# Tuning a nanobody against a winged helix-turn-helix protein

A phenylalanine sits at the end of a helix in our target, a winged helix-turn-helix domain-containing protein from Micrococcaceae, offering its aromatic ring to a nanobody. The structures and outcomes that follow are a structural model's predictions, plausible but untested by experiment.

Target sequence: MSNILMNRTRSQIVRFLLKNGPSTCGEIGAELQASTSTIRRQLNFLGNAGLVQRASNQFTASPENVQRQTDDFAATFHCPVMQQDGLAPMN

Starting nanobody: QVQLVESGGGLVQAGDSLRLSCAASGRTVSFIYMGWFRQAPGKERERVASIDVSGGITDYADSVKGRFTISRDNAKRTLYLQMNTLKPEDTAVYYCAAPAGLGGPYWGQGTQVTVSS

The predicted pose of the binder on its target:
Amino acid sequence: MSNILMNRTRSQIVRFLLKNGPSTCGEIGAELQASTSTIRRQLNFLGNAGLVQRASNQFTASPENVQRQTDDFAATFHCPVMQQDGLAPMN
Amino acid sequence: QVQLVESGGGLVQAGDSLRLSCAASGRTVSFIYMGWFRQAPGKERERVASIDVSGGITDYADSVKGRFTISRDNAKRTLYLQMNTLKPEDTAVYYCAAPAGLGGPYWGQGTQVTVSS
């Protein structure tokens, strides 16, 4: 199963929200130079995955849940072959 | 602001070679790992190869082992993927990515590689 942050636009959205706090689709769209319909669709994916929450017309990202998803993605970069040589993965 | 930009894709014949590049700008000197991913039509994005900051720790998907080589040039802030003996099944959009300690991963826009039989 693919990580929800294996997508450029979704990664850009969560980064924007963590930096700027509660924001509207319009504000996100202006920053990313994307239509509000495109941003709304991606926010729905993020909301279903628990990374973003909507209150009225504003959206916020969960720092804890974004970090968990980012850590899961980062773990895919560790090389198990290096442990065969007695070297630990770097992290 | 961190940016990753891929280049070097194109249309080639089976058996040909291509080299992809990913130029990193911004605060990219602290990335411990970088990687190449690809997404074929109708399939999920998959990891192709990864490399650490030193260049000494690499990993490859089984489907590309022996044919693809990941490398990086820290002076140029550039990640490379040398793709040899290309097959039609390698046809995909190829993405450069780096995990981040904060704020989610960084991704490039992708570069298309098409291998005709």

Residues are numbered sequentially along each chain, not by an antibody scheme. The phenylalanine is the target's Phe77, which shares its helix with Gln67, Thr70, Phe73 and Ala74 and leads into a loop beginning at His78. The site also includes the target's N-terminal stretch and a helix bearing Arg15. The nanobody meets it with framework residues and its three binding loops, CDR1 to CDR3.

Each step makes one mutation in the baseline, the best nanobody so far, and is compared with it.

## Step 1: Tyr33→Ile

Tyr33→Ile, in CDR1, is expected to reduce affinity sharply. The tyrosine rests against the target's Phe77 and His78, whereas with isoleucine the model finds no reliable binding arrangement. Isoleucine branches right beside the backbone, at its β-carbon, and that shape may fit poorly here. Tyrosine stays for now.

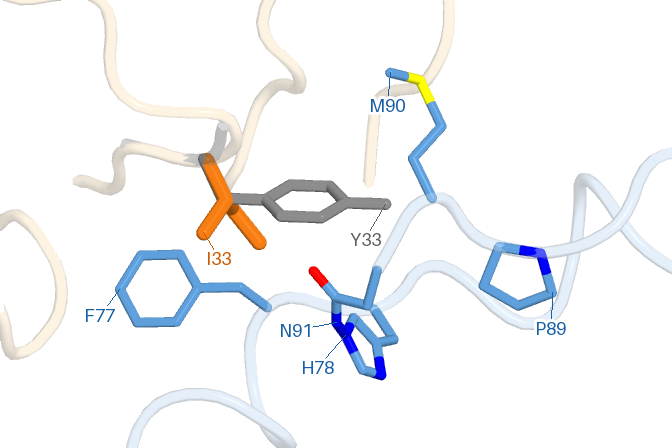
Tyr33→Ile near the target's Phe77 and His78, with the old side chain gray, the new one orange and target residues blue. Only one of the repeated predictions is pictured each time, with dashes for its possible hydrogen bonds; the text goes by what most predictions agree on, which may be fewer bonds.

## Step 2: Leu102→Phe

In CDR3, Leu102→Phe is expected to enhance affinity, and it enters the baseline. Both side chains only graze the target's Gln67, so direct packing does not explain the gain. The backbone of nearby Gly104 picks up a hydrogen bond to the target's Thr70, which may reflect a small adjustment of the loop.

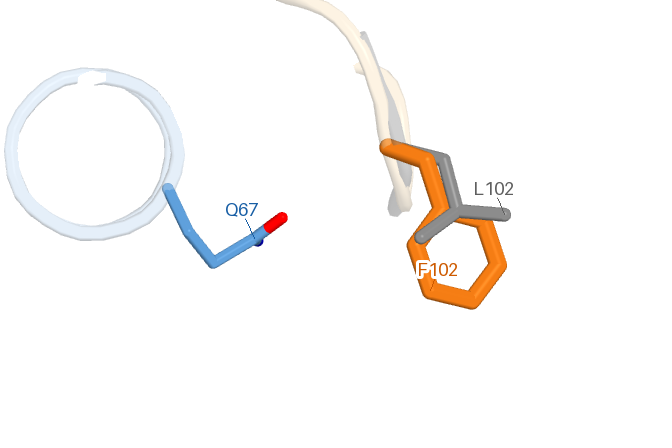
Leu102→Phe beside the target's Gln67.

## Step 3: Pro105→Gln

A large drop in affinity is predicted for Pro105→Gln. This CDR3 proline packs against the target's Leu5 and Phe73 while its backbone hydrogen-bonds to Arg15. The glutamine variant has no dependable modelled complex. A flexible, polar side chain probably substitutes badly for a compact nonpolar ring that also restrains the backbone, so proline is kept.

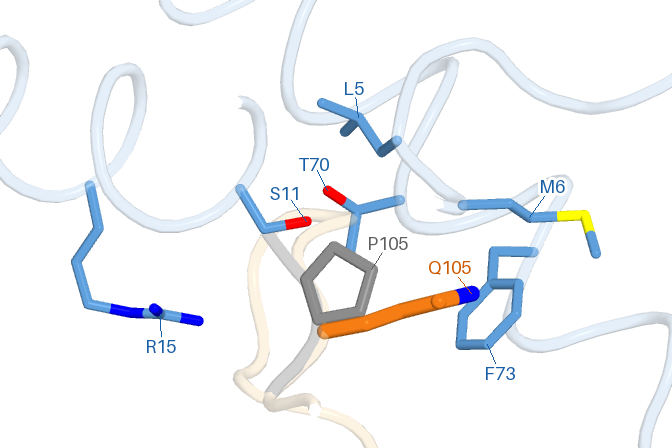
Pro105→Gln among the target's Leu5, Arg15 and Phe73.

## Step 4: Gly35→Phe

Gly35→Phe, in CDR1, is expected to reduce affinity greatly and is discarded. Glycine just brushes the target's Phe77, and with phenylalanine no convincing placement emerges. A light contact need not mean there is a cavity to fill: the absence of a side chain may be what leaves room for the target's ring.

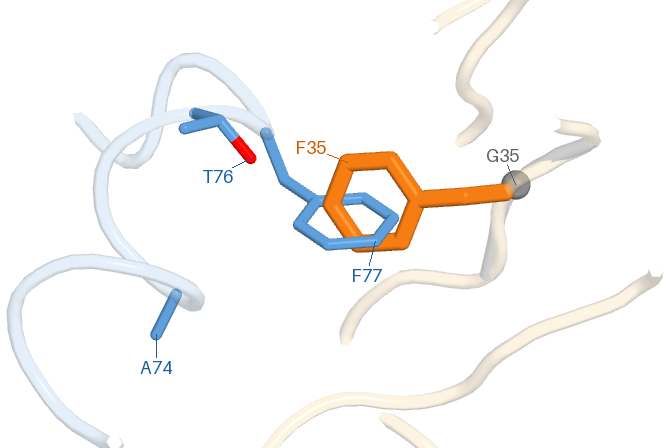
Gly35→Phe near the target's Ala74, Thr76 and Phe77.

## Step 5: Asp59→Gln

With Asp59→Gln in CDR2, expected affinity falls steeply. Aspartate both hydrogen-bonds to and packs against the target's His78, but the glutamine variant cannot be positioned with any certainty. Glutamine can form hydrogen bonds too, so aspartate's shorter reach or negative charge is probably what suits the histidine. The baseline keeps it.

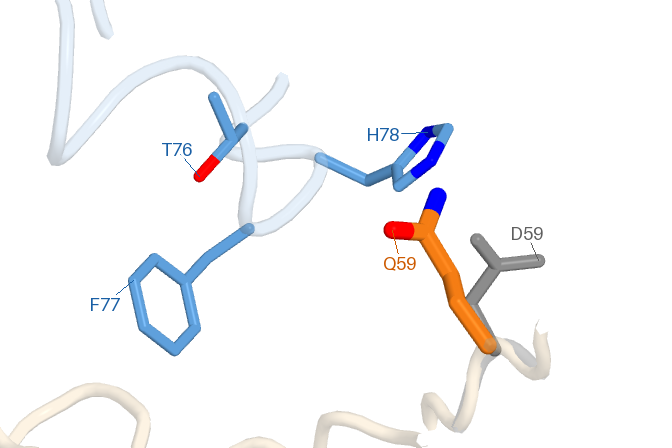
Asp59→Gln beside the target's Thr76, Phe77 and His78.

## Step 6: Pro99→Ile

Pro99→Ile is expected to enhance affinity and is carried forward. Before and after, this CDR3 residue lies against the target's Phe73, Ala74 and Phe77, a nonpolar face of the helix. Since the partners are unchanged, the gain may come from a larger aliphatic side chain covering them more fully, or from releasing proline's backbone constraint.

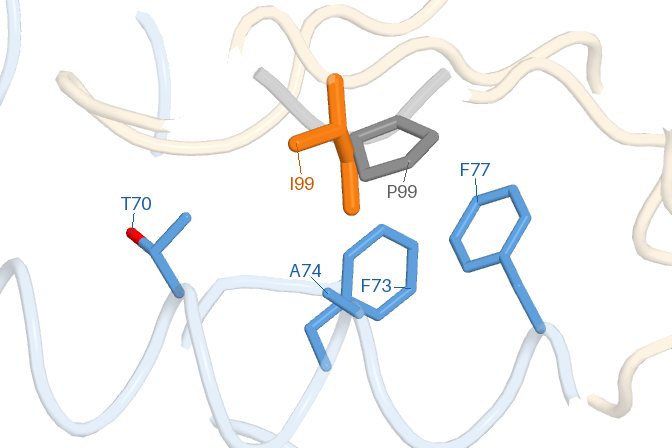
Pro99→Ile against the target's Phe73, Ala74 and Phe77.

## Step 7: Tyr33→Leu

Back in CDR1, Tyr33→Leu is expected to enhance affinity, and it joins Ile99 and Phe102 in the baseline. By now the tyrosine contacts the target's Phe77 and Cys79; leucine keeps Phe77 and trades Cys79 for Ala74 on the helix.

Compare step 1. Leucine and isoleucine are isomers, but leucine, like tyrosine, is unbranched at the β-carbon. Shape thus seems to matter more than hydrophobicity alone, although the baseline has also changed between these steps.

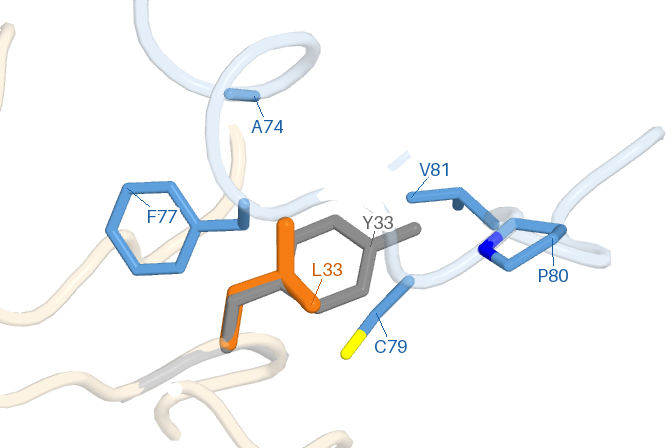
Tyr33→Leu near the target's Ala74, Phe77 and Cys79.

## Step 8: Asp59→Lys

Asp59→Lys is expected to reduce affinity severely and is rejected. Aspartate's hydrogen bond and packing with the target's His78 give way to a complex too uncertain to interpret. Lysine is longer and oppositely charged, so, like glutamine, it probably cannot reproduce the fit of a short carboxylate.

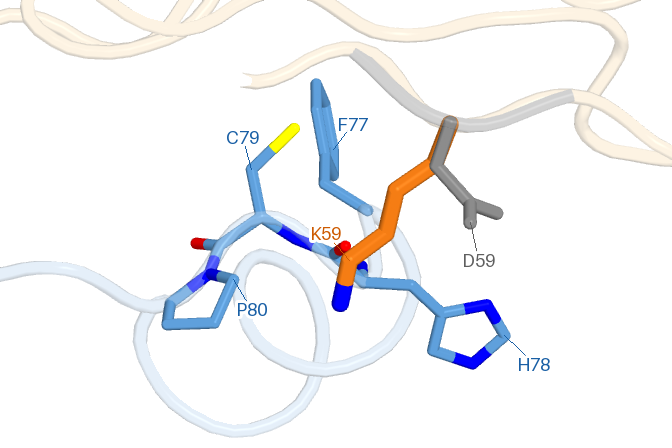
Asp59→Lys near the target's His78, Cys79 and Pro80.

## Step 9: Asp59→Tyr

At the same position, Asp59→Tyr is expected to reduce affinity, so aspartate stays. The ring spreads over the target's His78, Cys79 and Pro80, but the hydrogen bond to His78 disappears, as does one from the nanobody's Arg47 to that histidine. The nanobody's Ile32 and Trp107 also lose packing with the target's Leu87 and Asn7, respectively. Extra surface apparently does not make up for the lost polar pairing.

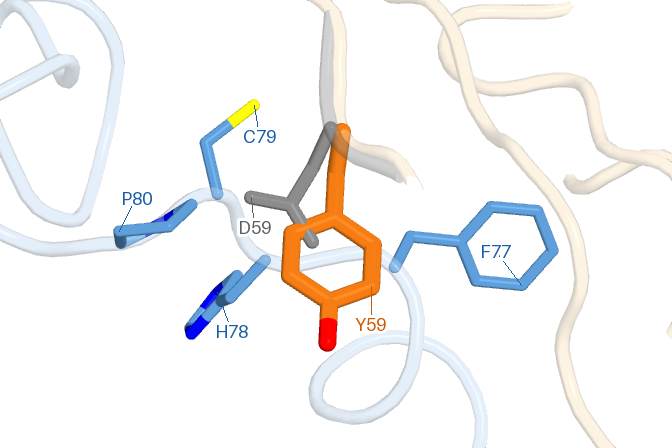
Asp59→Tyr beside the target's His78, Cys79 and Pro80.

## Step 10: Ser50→Phe

Predicted affinity drops markedly with Ser50→Phe, and the mutation is dropped. This CDR2 serine packs against the target's Phe77 and hydrogen-bonds to its backbone. Phenylalanine touches Phe77, His78 and Cys79 but cannot form that bond.

Meanwhile, the nanobody's Asp59 stops packing on His78 and its Ile99 leaves Phe77. The bulky ring seems to crowd out good contacts, a cost that a new backbone hydrogen bond from Pro105 to the target's Ser11 does not offset.

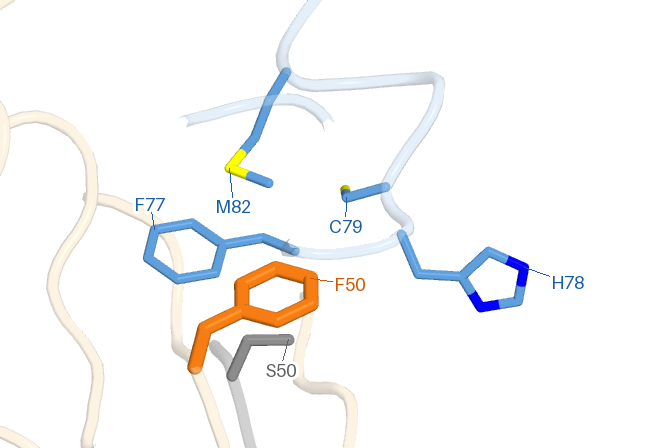
Ser50→Phe against the target's Phe77, His78 and Cys79.

## Step 11: Phe102→Ser

Phe102→Ser is expected to leave affinity about the same, and the baseline retains phenylalanine. Serine, too, only skims the target's Gln67. Elsewhere, the nanobody's Glu44 gains contact with the target's Met1, while Ile32 loses Leu87. Because a small polar residue does as well, the gain in step 2 is unlikely to depend on the aromatic ring.

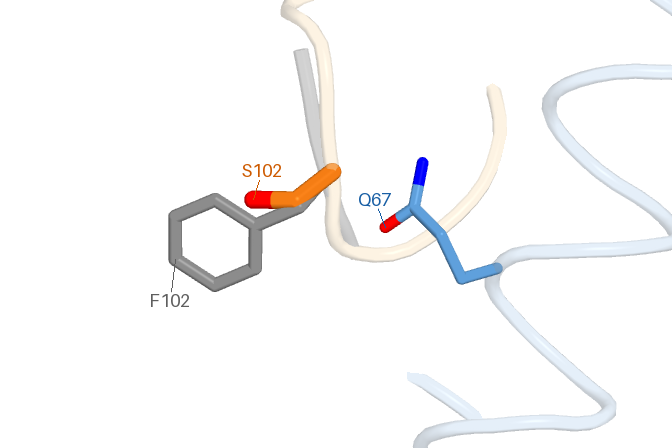
Phe102→Ser beside the target's Gln67.

## Step 12: Ala97→Val

Little change in affinity is expected from Ala97→Val, in CDR3. Alanine makes no lasting contact with the target, whereas valine reaches Phe73 and Phe77; the contact between the nanobody's Ile32 and the target's Leu87 again lapses. Other nanobody residues already cover both rings, so more packing may add little. Alanine remains.

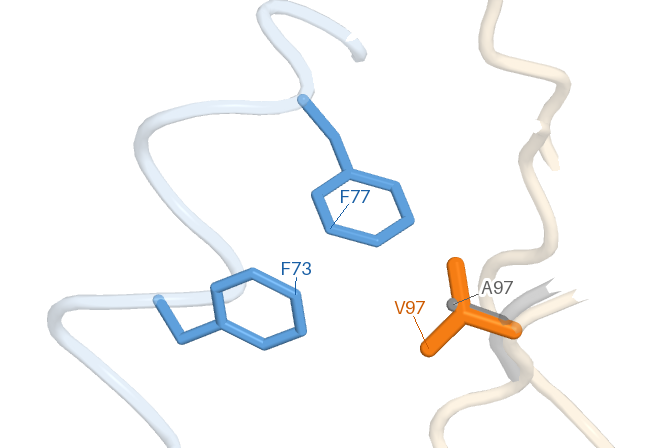
Ala97→Val near the target's Phe73 and Phe77.

## Step 13: Ile99→Leu

Ile99→Leu is predicted to be roughly neutral for affinity and is not adopted. Leucine meets the same target residues as isoleucine: Phe73, Ala74 and Phe77. Unlike position 33, this spot appears to accept an aliphatic side chain of this size wherever it branches.

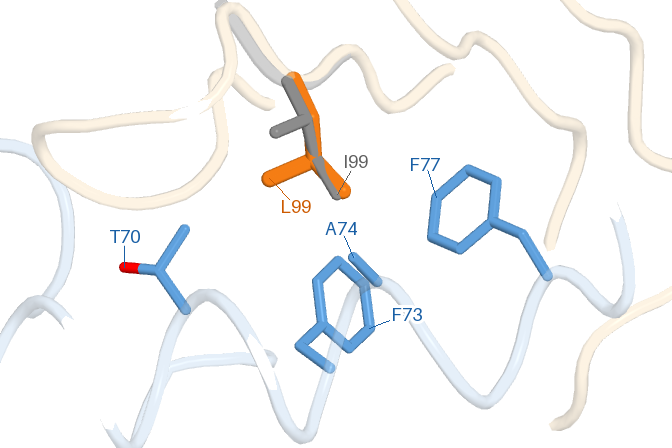
Ile99→Leu against the target's Phe73, Ala74 and Phe77.

## Step 14: Ile57→Ala

Trimming CDR2 with Ile57→Ala leaves expected affinity essentially unchanged, so isoleucine stays. Alanine still touches the target's Cys79, suggesting that the extra carbons contribute little. Farther off, the nanobody's Tyr106 gains a hydrogen bond to the target's Arg15, and Ile32 parts from Leu87.

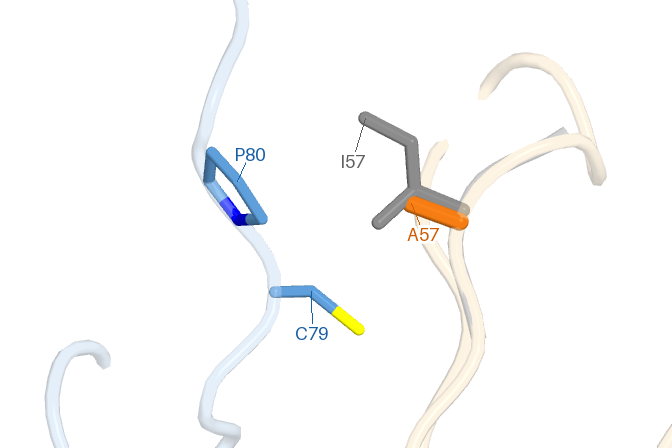
Ile57→Ala beside the target's Cys79 and Pro80.

## Step 15: Gly103→Ser

Gly103→Ser, in CDR3, is expected neither to enhance nor to reduce affinity appreciably. Glycine's backbone hydrogen bond to the target's Arg15 is replaced by glancing contacts with Ser11, Val14, Arg15, Leu18, Val66 and Thr70. At the target's Gln67, the nanobody's Gly101 loses a backbone hydrogen bond while Phe102 packs more closely. These exchanges seem to cancel, and glycine is retained.

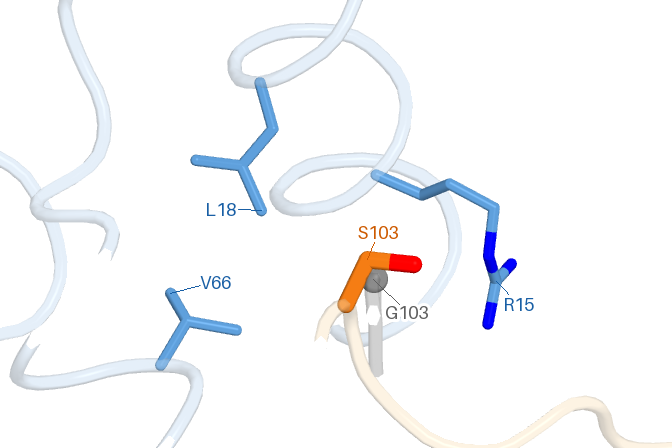
Gly103→Ser near the target's Arg15, Leu18 and Val66.

## Step 16: Pro105→Gly

Pro105→Gly is expected to reduce affinity substantially, so proline holds its place. Glycine keeps the backbone hydrogen bond to the target's Arg15 and adds one to Ser11, but gives up the packing on Leu5 and Phe73. The nanobody also loses hydrogen bonds from Gly104 to Arg15 and from Glu44 to Ser2, plus Trp107's contact with Asn7. Together with step 3, this suggests that proline both fills a nonpolar niche and steadies its neighbors.

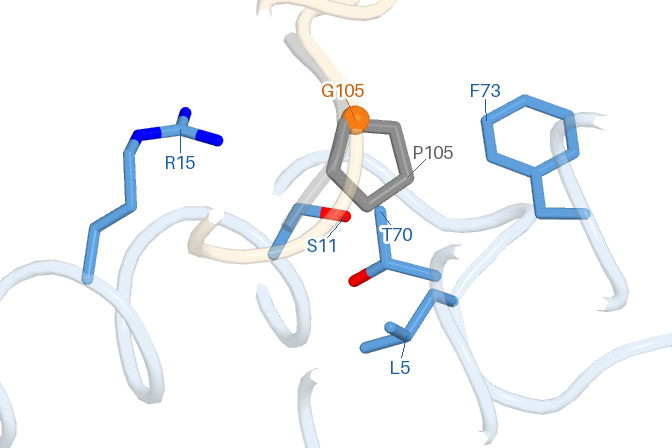
Pro105→Gly among the target's Leu5, Ser11, Arg15 and Phe73.

## Step 17: Ile51→Val

For Ile51→Val, in CDR2, the model anticipates no real shift in affinity. Either residue makes only marginal contact with the target's Cys79, so removing a carbon probably matters little to the interface. The baseline is unchanged.

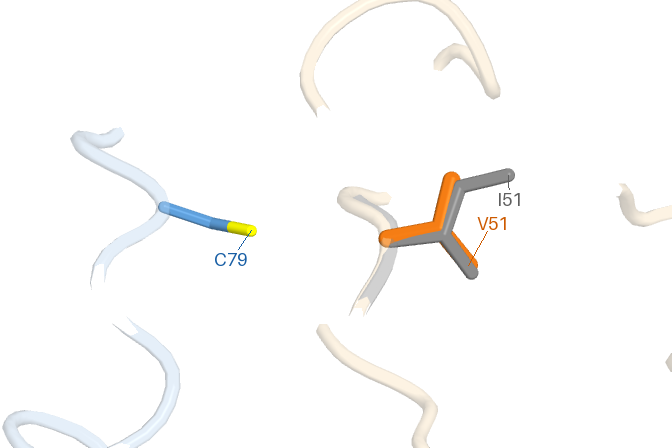
Ile51→Val near the target's Cys79.

## The resulting nanobody

The best design carries Tyr33→Leu/Pro99→Ile/Leu102→Phe. Together these mutations are expected to enhance affinity greatly over the starting nanobody, and the model places the interface with confidence.

Final sequence: QVQLVESGGGLVQAGDSLRLSCAASGRTVSFILMGWFRQAPGKERERVASIDVSGGITDYADSVKGRFTISRDNAKRTLYLQMNTLKPEDTAVYYCAAIAGFGGPYWGQGTQVTVSS

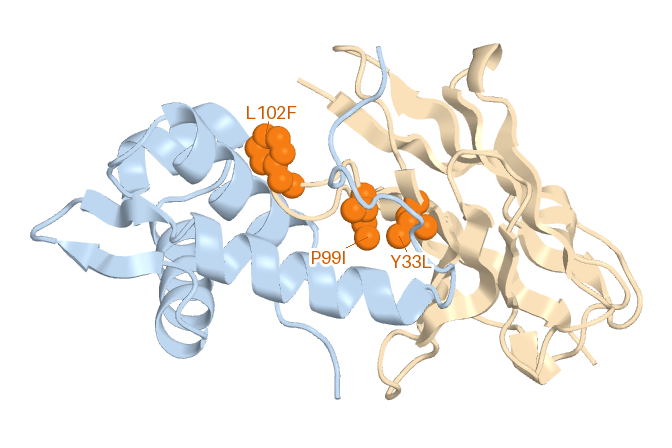
The whole final complex, with the target pale blue, the nanobody pale orange and side chains that differ from the start as orange spheres.

## What this target wants from a binder

The predictions favor well-fitted aliphatic side chains against the target's Phe73, Ala74 and Phe77: leucine at nanobody position 33, and isoleucine or leucine at 99. Close by, they favor keeping Gly35 and Ser50 small, with the serine bonding to Phe77's backbone. The target's His78 is best served by the short, acidic Asp59, accompanied by Arg47.

Toward the target's N-terminus, they favor Pro105 against Leu5 and Phe73, with the CDR3 backbone hydrogen-bonding to Arg15. Framework residues Phe37, Arg45 and Trp107 pack around the target's Met6, though no step tests their importance. Positions 51, 57, 97, 102 and 103 each tolerate an alternative without predicted benefit.

The changes to avoid are isoleucine at 33, bulky rings at 35 or 50, and replacing Asp59 or Pro105. Added contact area is not favored when it costs the hydrogen bonds around the target's Phe77 and His78.